Biochemist: What surface does the binder cover on this target, a toxin from Eubacteriales?

Target: MCLTRPLSRKRIRWLANNLRKAFNLQDEIYLPIVLILEDLAREGCFNLELVPISKMPQAFGEYIPSEKILRIREDIYLDAADGDGFARSTCAHELGHFIMGHGEEPIKFSRHANSTAIIKPYEDSEWQANAFAGELLVPKHLVDGLKPREVSEKCDVTRAMAKYQLYVYKREKF

Starting 81-residue binder: MRYRFVRYYRILRHNGDDESSDSNKDSKRGEKERRRLAKMLGFDSYDDFSGMSPEEREELLKKYSKKRKSFIMRIIEELRE

Computed backbone of the complex, before any changes:
């Protein structure tokens, strides 16, 4: 039973690094997120759905755990395939929901945790999916010594994500 | 609307005839994607990948995709501990 839903950034990094390893990409600074999504969908891990803006005007993507649907707005998906940093982060975020099993846990997972009643960021599925996207697209061991602009250019991520991930890595206490 | 293989199958089915319509920039980008796919499939050398027929690439793809799925599912299971 998943009382283990909490995930630290270090555990999420371990997960992102193992995903890269599964694709022989542990030494590749650039993550081909669209190829990874298509490979996993082809193997049946989830159903990849591309939808027009008219069907999803208020979101760029979503993961639907009950149906195992990873849904991406078509313009975002094509932008991600073309290297757009925001679009690539959106794709990685939704992949994070699948990988970390968000919303697939039994509803009764919990009432041992009921007595604590404290909700931390690391128990937040959206925080976890964001952390996963950053760790996956900006691998700590490959960006050491790079400036935010270099990270943005080499990883195809936004300058904001590059700055944030480097800040996180610099401030970590072991 | 369902899954579309926008990039993956184009790369797998690539041969010399498709290059006639590419610009220099598009040709460089297509080669970069082909090299990434070859690496994802476990080739150390793009020459080995590019020397395979589309049918051989498809067979290898099926093998490695199953292996990756099994590995990923094991990682996910470990998170439940």
């Amino acid at each position: 039973m998943c009382l283990t839903r909490p995930l630290s950034r270090k555990r999420i990094r371990w997960l992102a690094n193992n995903l890269r390893k599964a694709f022989n990409l542990q030494d590749e600074i650039y993550l081909p997120i669209v190829l990874i999504l298509e490979d996993l969908a082809r193997e049946g891990c989830f159903n990849l759905e591309l939808v027009p803006i008219s069907k999803m005007p208020q979101a760029f993507g979503e993961y639907i755990p009950s149906e195992k649907i990873l849904r991406i707005r078509e313009d975002i998906y094509l932008d991600a395939a073309d290297g757009d940093g925001f679009a690539r982060s959106t794709c990685a975020h939704e992949l994070g929901h699948f990988i970390m099993g968000h919303g697939e846990e039994p509803i009764k997972f919990s009432r041992h945790a009921n007595s604590t009643a404290i909700i931390k960021p690391y128990e937040d599925s959206e925080w976890q999916a964001n952390a996963f996207a950053g760790e996956l697209l900006v691998p700590k061991h490959l960006v050491d010594g790079l400036k935010p602009r270099e990270v943005s250019e080499k990883c195809d991520v936004t300058r904001a994500m590059a700055k944030y991930q480097l800040y996180v890595y610099k401030r970590e206490k072991f | 609307m369902r899954y579309r293989f926008v990039r993956y199958y184009r790369i797998l089915r690539h041969n010399g005839d498709d290059e006639s319509s590419d610009s220099n920039k598009d040709s460089k980008r297509g080669e970069k994607e082909r090299r990434r796919l070859a690496k994802m499939l476990g080739f150390d050398s793009y020459d080995d990948f590019s020397g395979m027929s589309p049918e051989e690439r498809e067979e290898l793809l099926k093998k490695y995709s199953k292996k990756r799925k099994s590995f990923i599912m094991r990682i996910i299971e470990e998170l439940r501990e």

Structural biologist: A mostly helical face, where the target's Trp14, Phe23, Leu25 and Leu35 lie near its charged Glu38, Asp39 and Arg42. All structures and binding outcomes here are predictions, not measurements.

Biochemist: The first round changes lysine 66 to proline and glutamate 78 to alanine in binder helix 4. They graze target Glu43 and pack on target Trp14, respectively. Does the modelled hold loosen?

Structural biologist: Yes, the predicted hold is far weaker, and no reliable pose emerges. Proline may disrupt the helix, though neither substitution is isolated. The starting design remains the incumbent, our best so far.

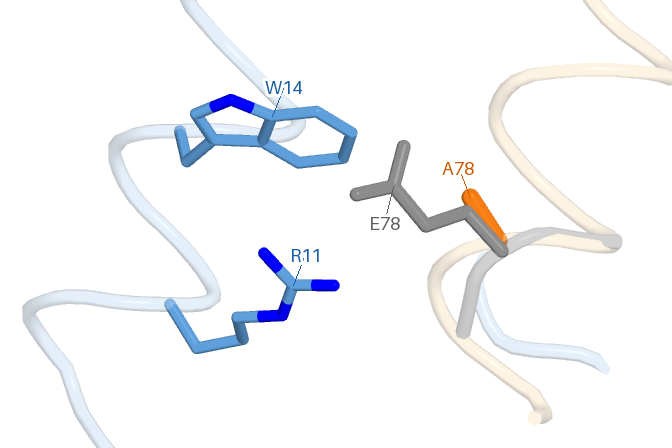
Glutamate 78 to alanine near target Arg11 and Trp14, with the old side chain gray, the new orange and target residues blue. These views use one predicted model apiece and draw its polar contacts as dashes; a bond that most other predictions lack is treated as absent in the text.

Biochemist: Glutamate 78 to proline, with arginine 80 to glutamine, where the arginine has no steady contact. Improvement or regression?

Structural biologist: Neither; predicted binding is on par. Pro78 leaves target Trp14, while Gln80 hydrogen-bonds to the target backbone at Phe98 and Ile99. Proline may be tolerable this near the helix's end.

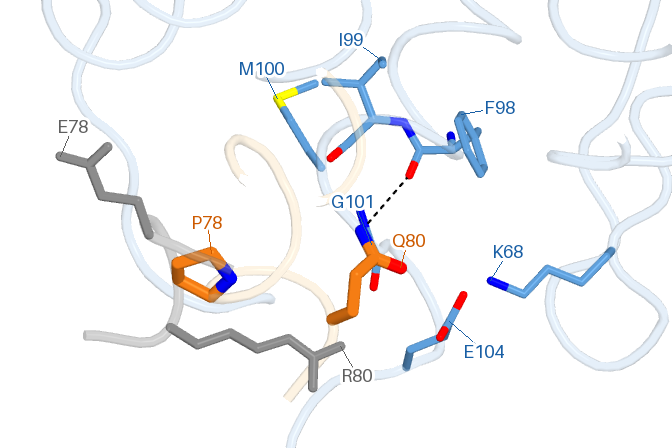
Arginine 80 to glutamine and glutamate 78 to proline near target Phe98 and Ile99, with the old binder overlaid on the new pose.

Biochemist: Arginine 2 to tryptophan in the opening loop, and arginine 29 to serine in helix 2. The arginines brush target Asn47 and Asp82, respectively. Is weaker binding expected?

Structural biologist: Yes, weaker binding is predicted. Neither newcomer makes steady contact, and binder Arg7 and Tyr8 lose their backbone hydrogen bonds to target Glu38, which may be the cost.

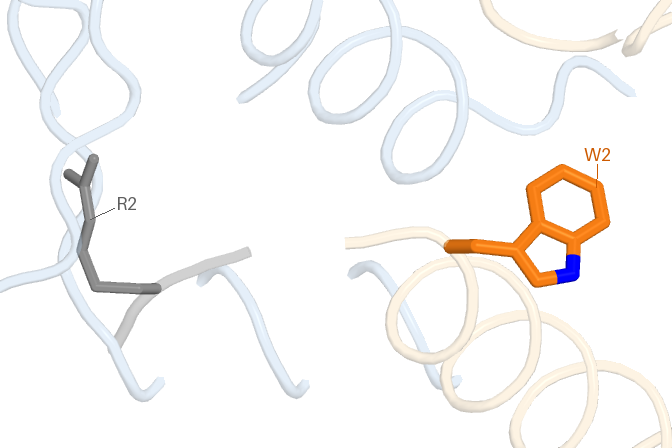
Arginine 2 to tryptophan, with the old binder overlaid on the new pose and no target residue nearby.

Biochemist: Phenylalanine 5 to tryptophan, and methionine 40 to valine. The loop phenylalanine rests on target Arg42; the methionine, in helix 2, on target Phe23, Leu25, Leu35 and Ile36. Is the predicted grip weaker or stronger?

Structural biologist: Much weaker, as modelled. Trp5 finds no steady partner, Val40 reaches only target Phe23 and Leu25, and those backbone bonds vanish again. Valine may be too short, but either substitution could be responsible.

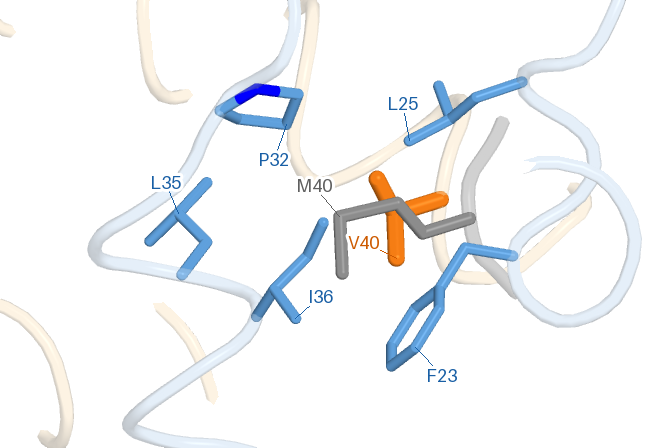
Methionine 40 to valine among target Phe23, Leu25, Leu35 and Ile36.

Biochemist: Arginine 36 to aspartate in helix 2, and lysine 62 to phenylalanine in helix 4. The arginine lies against target Tyr30 and Pro32; the lysine skims target Glu43. Do we lose computed affinity?

Structural biologist: No, predicted affinity is kept. Asp36 retains target Pro32, and Phe62 makes only glancing contact. Position 36 apparently needs no positive charge.

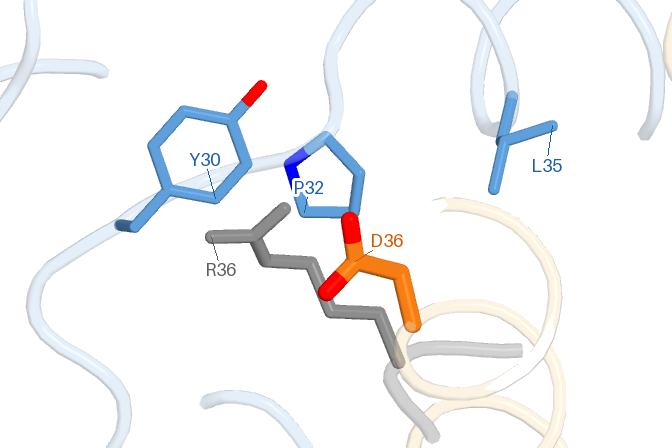
Arginine 36 to aspartate beside target Tyr30 and Pro32.

Biochemist: Explain the effect of arginine 36 to tyrosine with arginine 68 to lysine. The latter arginine, in helix 4, packs on target Ala22 and Phe23 and pairs with target Asp39.

Structural biologist: Computed binding is about unchanged. Tyr36 adds target Leu25 and Glu28; Lys68 keeps the salt bridge but leaves target Ala22. Gains and losses may cancel.

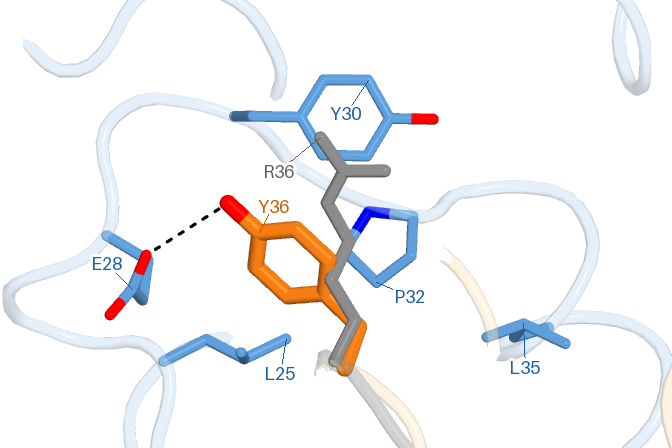
Arginine 36 to tyrosine near target Leu25, Glu28, Tyr30 and Pro32.

Biochemist: Tyrosine 3 to proline, in the loop, where the ring leans on target Glu38 and Leu48. Is the modelled hold reduced?

Structural biologist: No, the predicted hold is unaffected. Pro3 merely brushes target Leu50, so the ring seems dispensable.

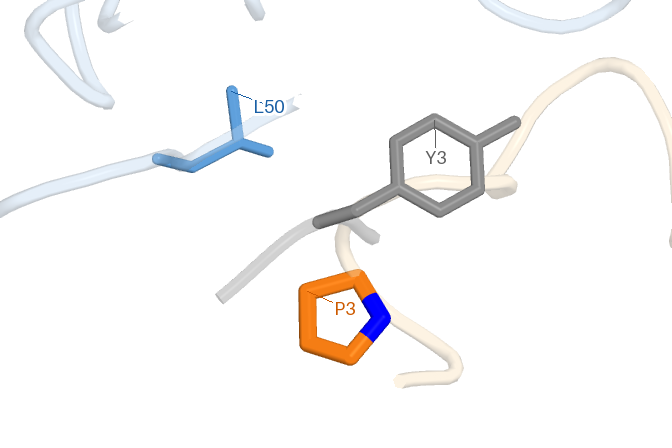
Tyrosine 3 to proline near target Leu50, with the old binder overlaid on the new pose.

Biochemist: Arginine 7 to methionine, with lysine 66 to asparagine. That arginine, in helix 1, hydrogen-bonds to target Glu38 and Ala81 and pairs with target Asp82; the lysine grazes target Glu43. Improvement or regression?

Structural biologist: A predicted regression. Met7 trades the salt bridge for packing on target Val34 and Leu35, Asn66 makes a backbone bond to target Glu43, and binder Leu61 and Ser65 release target Arg42. The cause cannot be separated out.

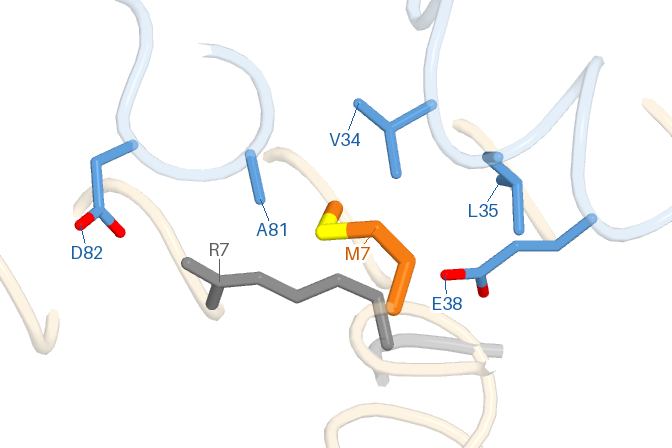
Arginine 7 to methionine near target Val34, Leu35, Glu38, Ala81 and Asp82.

Biochemist: Arginine 7 to leucine, with arginine 4 to threonine in the loop, where the arginine just reaches target Glu38 and Tyr77. Is weaker binding predicted?

Structural biologist: No, comparable binding is expected. Leu7 packs on target Val34 and Leu35, and Thr4 makes a backbone bond to target Tyr77. The lost salt bridge alone therefore seems a poor explanation for the previous round.

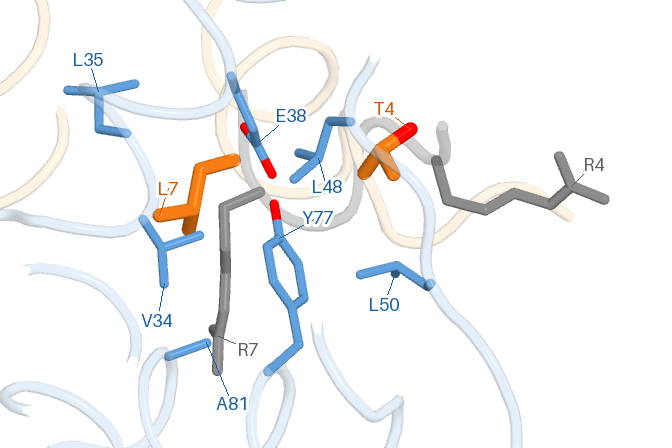
Arginine 7 to leucine and arginine 4 to threonine near target Val34, Leu35, Leu50 and Tyr77.

Biochemist: Leucine 37 to methionine in helix 2, and lysine 66 to histidine. The old residues lightly touch target Leu35 and Glu43, respectively. Does the computed grip weaken or strengthen?

Structural biologist: Neither, by prediction. Met37 has no steady contact and His66 stays peripheral, so both probably contribute little. The starting design is still the incumbent.

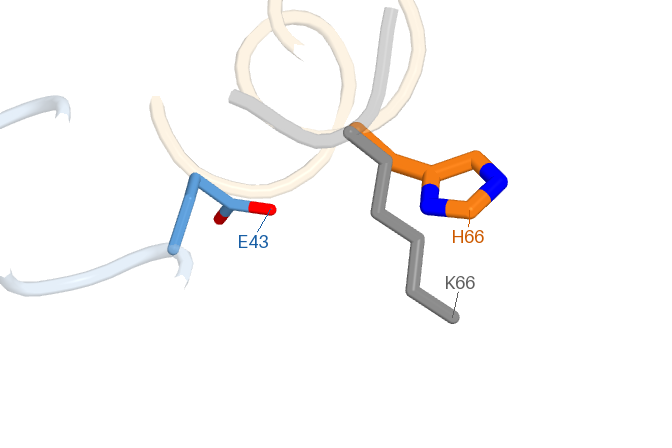
Lysine 66 to histidine beside target Glu43.

Biochemist: Tyrosine 8 to isoleucine, with arginine 36 to methionine. The tyrosine, in helix 1, packs on target Leu35 and hydrogen-bonds to target Glu38 and Asp39; the arginine covers target Tyr30 and Pro32. Are we expected to lose affinity?

Structural biologist: No, we gain predicted affinity, and both substitutions enter the new incumbent. Ile8 keeps the backbone bond and packs on target Glu38, Asp39 and Arg42. Met36 adds target Glu28, and binder Lys32 now pairs with target Asp156. Nonpolar packing may help, but neither substitution earns the credit alone.

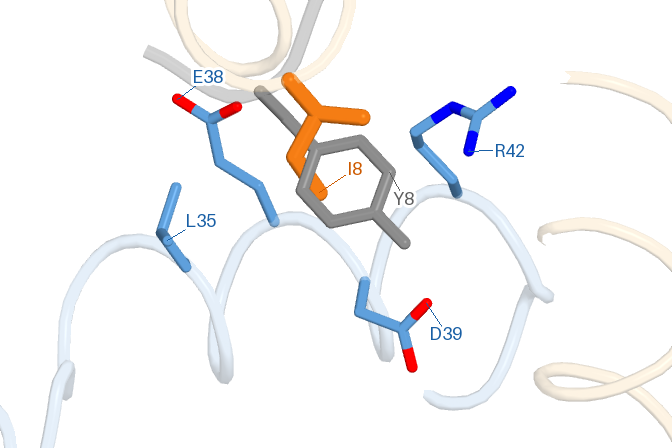
Tyrosine 8 to isoleucine near target Leu35, Glu38, Asp39 and Arg42.

Biochemist: Explain what leucine 79 to glutamate does. This helix 4 leucine nestles against target Arg11, Trp14 and Leu15.

Structural biologist: It leaves predicted binding unchanged. Glu79 packs on target Leu7, Trp14 and Leu15 and pairs with target Arg5, perhaps offsetting the cost of a charge there.

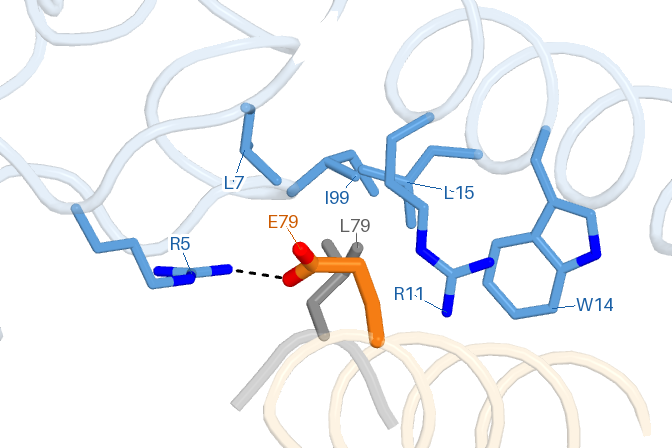
Leucine 79 to glutamate near target Arg5, Leu7, Trp14 and Leu15.

Biochemist: Methionine 40 to leucine. The methionine now contacts target Phe23, Leu25 and Leu35, with a backbone bond to target Asn24. Does the predicted hold loosen?

Structural biologist: Yes, the modelled hold is reduced. Like valine, leucine keeps only target Phe23 and Leu25. This substitution stands alone, suggesting that methionine's unbranched reach matters.

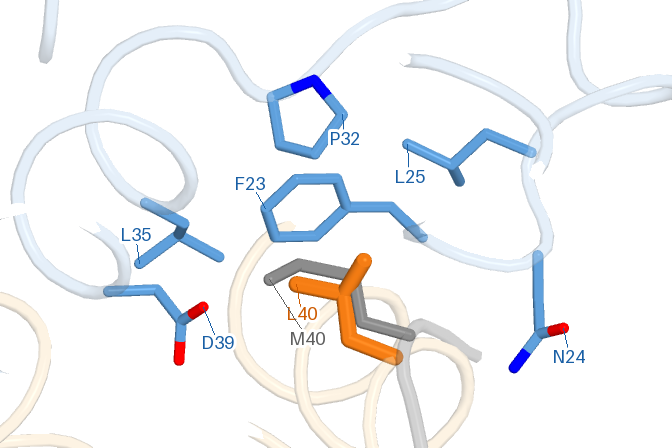
Methionine 40 to leucine near target Phe23, Asn24, Leu25 and Leu35.

Biochemist: Arginine 7 to tyrosine, where the arginine now packs on target Glu38 and Ala81 and makes a backbone bond to the former. Improvement or regression over the incumbent?

Structural biologist: Neither; it is predicted to perform on par. Tyr7 loses that bond but covers target Val34, Leu35 and Ala81, which plausibly compensates.

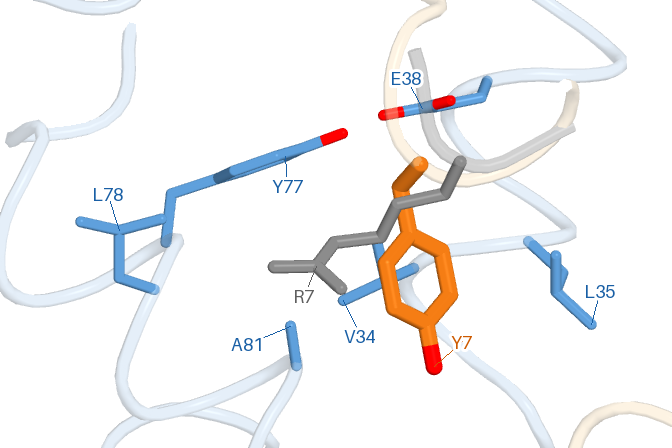
Arginine 7 to tyrosine near target Val34, Leu35, Glu38 and Ala81.

Biochemist: Arginine 80 to leucine, at the end of helix 4. This arginine now pairs with target Glu104 but sits against target Arg5. Would weaker binding be expected?

Structural biologist: No, comparable binding is predicted. Leu80 still touches target Arg5, and removing both an attraction and a repulsion may balance out.

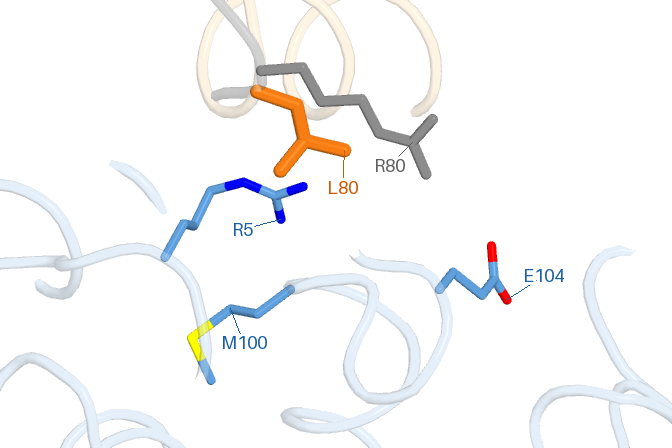
Arginine 80 to leucine near target Arg5 and Glu104.

Biochemist: Leucine 41 to arginine in helix 2, where the leucine skims target Asn24. Is the modelled grip weaker or stronger?

Structural biologist: The computed grip weakens. Arg41 pairs with target Asp39 but approaches the like-charged target Arg42, from which binder Ile8 withdraws. Repulsion may outweigh the new salt bridge.

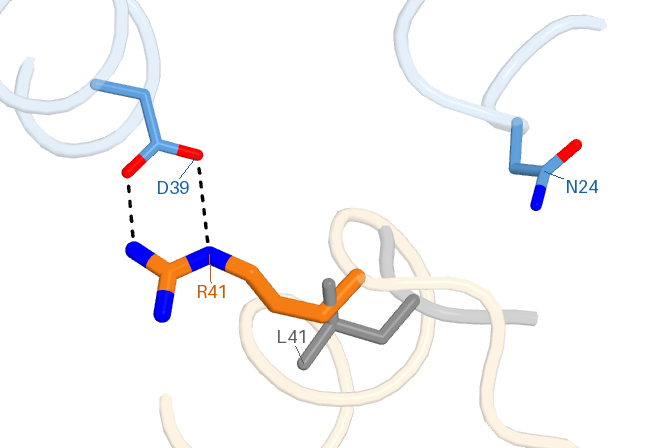
Leucine 41 to arginine near target Asn24 and Asp39.

Biochemist: Arginine 68 to histidine. The arginine packs on target Ala22 and Phe23, hydrogen-bonds to the former's backbone and pairs with target Asp39. Do we lose computed affinity?

Structural biologist: No, predicted affinity rises, making this the incumbent. His68 keeps target Phe23 and hydrogen-bonds to target Asp39, while binder Met40 regains target Ile36. A compact ring may fit better, though the contacts don't fully explain the gain.

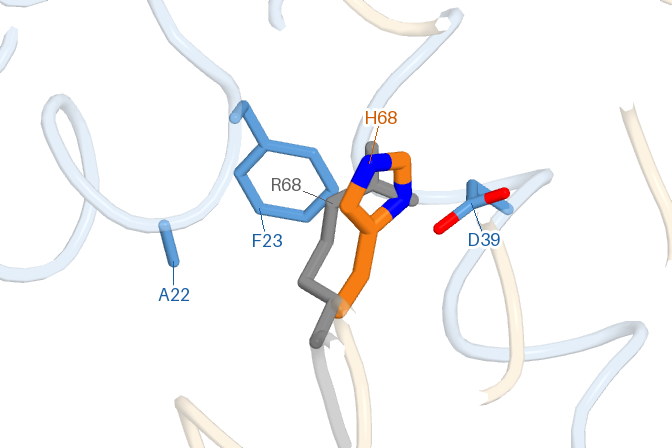
Arginine 68 to histidine near target Ala22, Phe23 and Asp39.

Biochemist: Which design is best overall?

Structural biologist: That one, carrying Ile8, Met36 and His68. It is predicted to bind far better than the start, with a confidently modelled interface.

Final binder: MRYRFVRIYRILRHNGDDESSDSNKDSKRGEKERRMLAKMLGFDSYDDFSGMSPEEREELLKKYSKKHKSFIMRIIEELRE

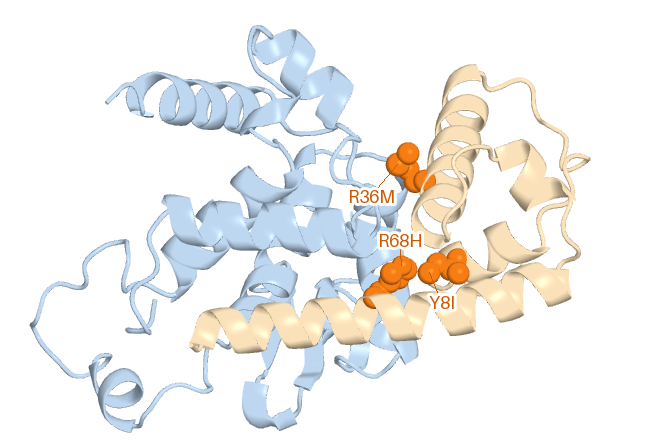
The final complex, with the target pale blue, the binder pale orange and the substituted side chains as orange spheres.

Biochemist: What does this target want from a binder?

Structural biologist: The predictions favor methionine at binder position 40, reaching across target Phe23, Leu25, Leu35 and Ile36, and histidine at 68, between target Phe23 and Asp39. They favor Ile8 and Met36 as a pair, the first beside target Glu38 and the second over target Tyr30 and Pro32. The binder's nonpolar Phe71, Ile72, Ile75 and Ile76 also line the interface, though no round tests them. Binder positions 3, 7, 79 and 80 tolerate some quite different side chains.

The predictions argue against shorter, branched residues at binder position 40, arginine at 41 near target Arg42 and, less certainly, proline in the middle of helix 4 or loosening helix 1 from target Glu38.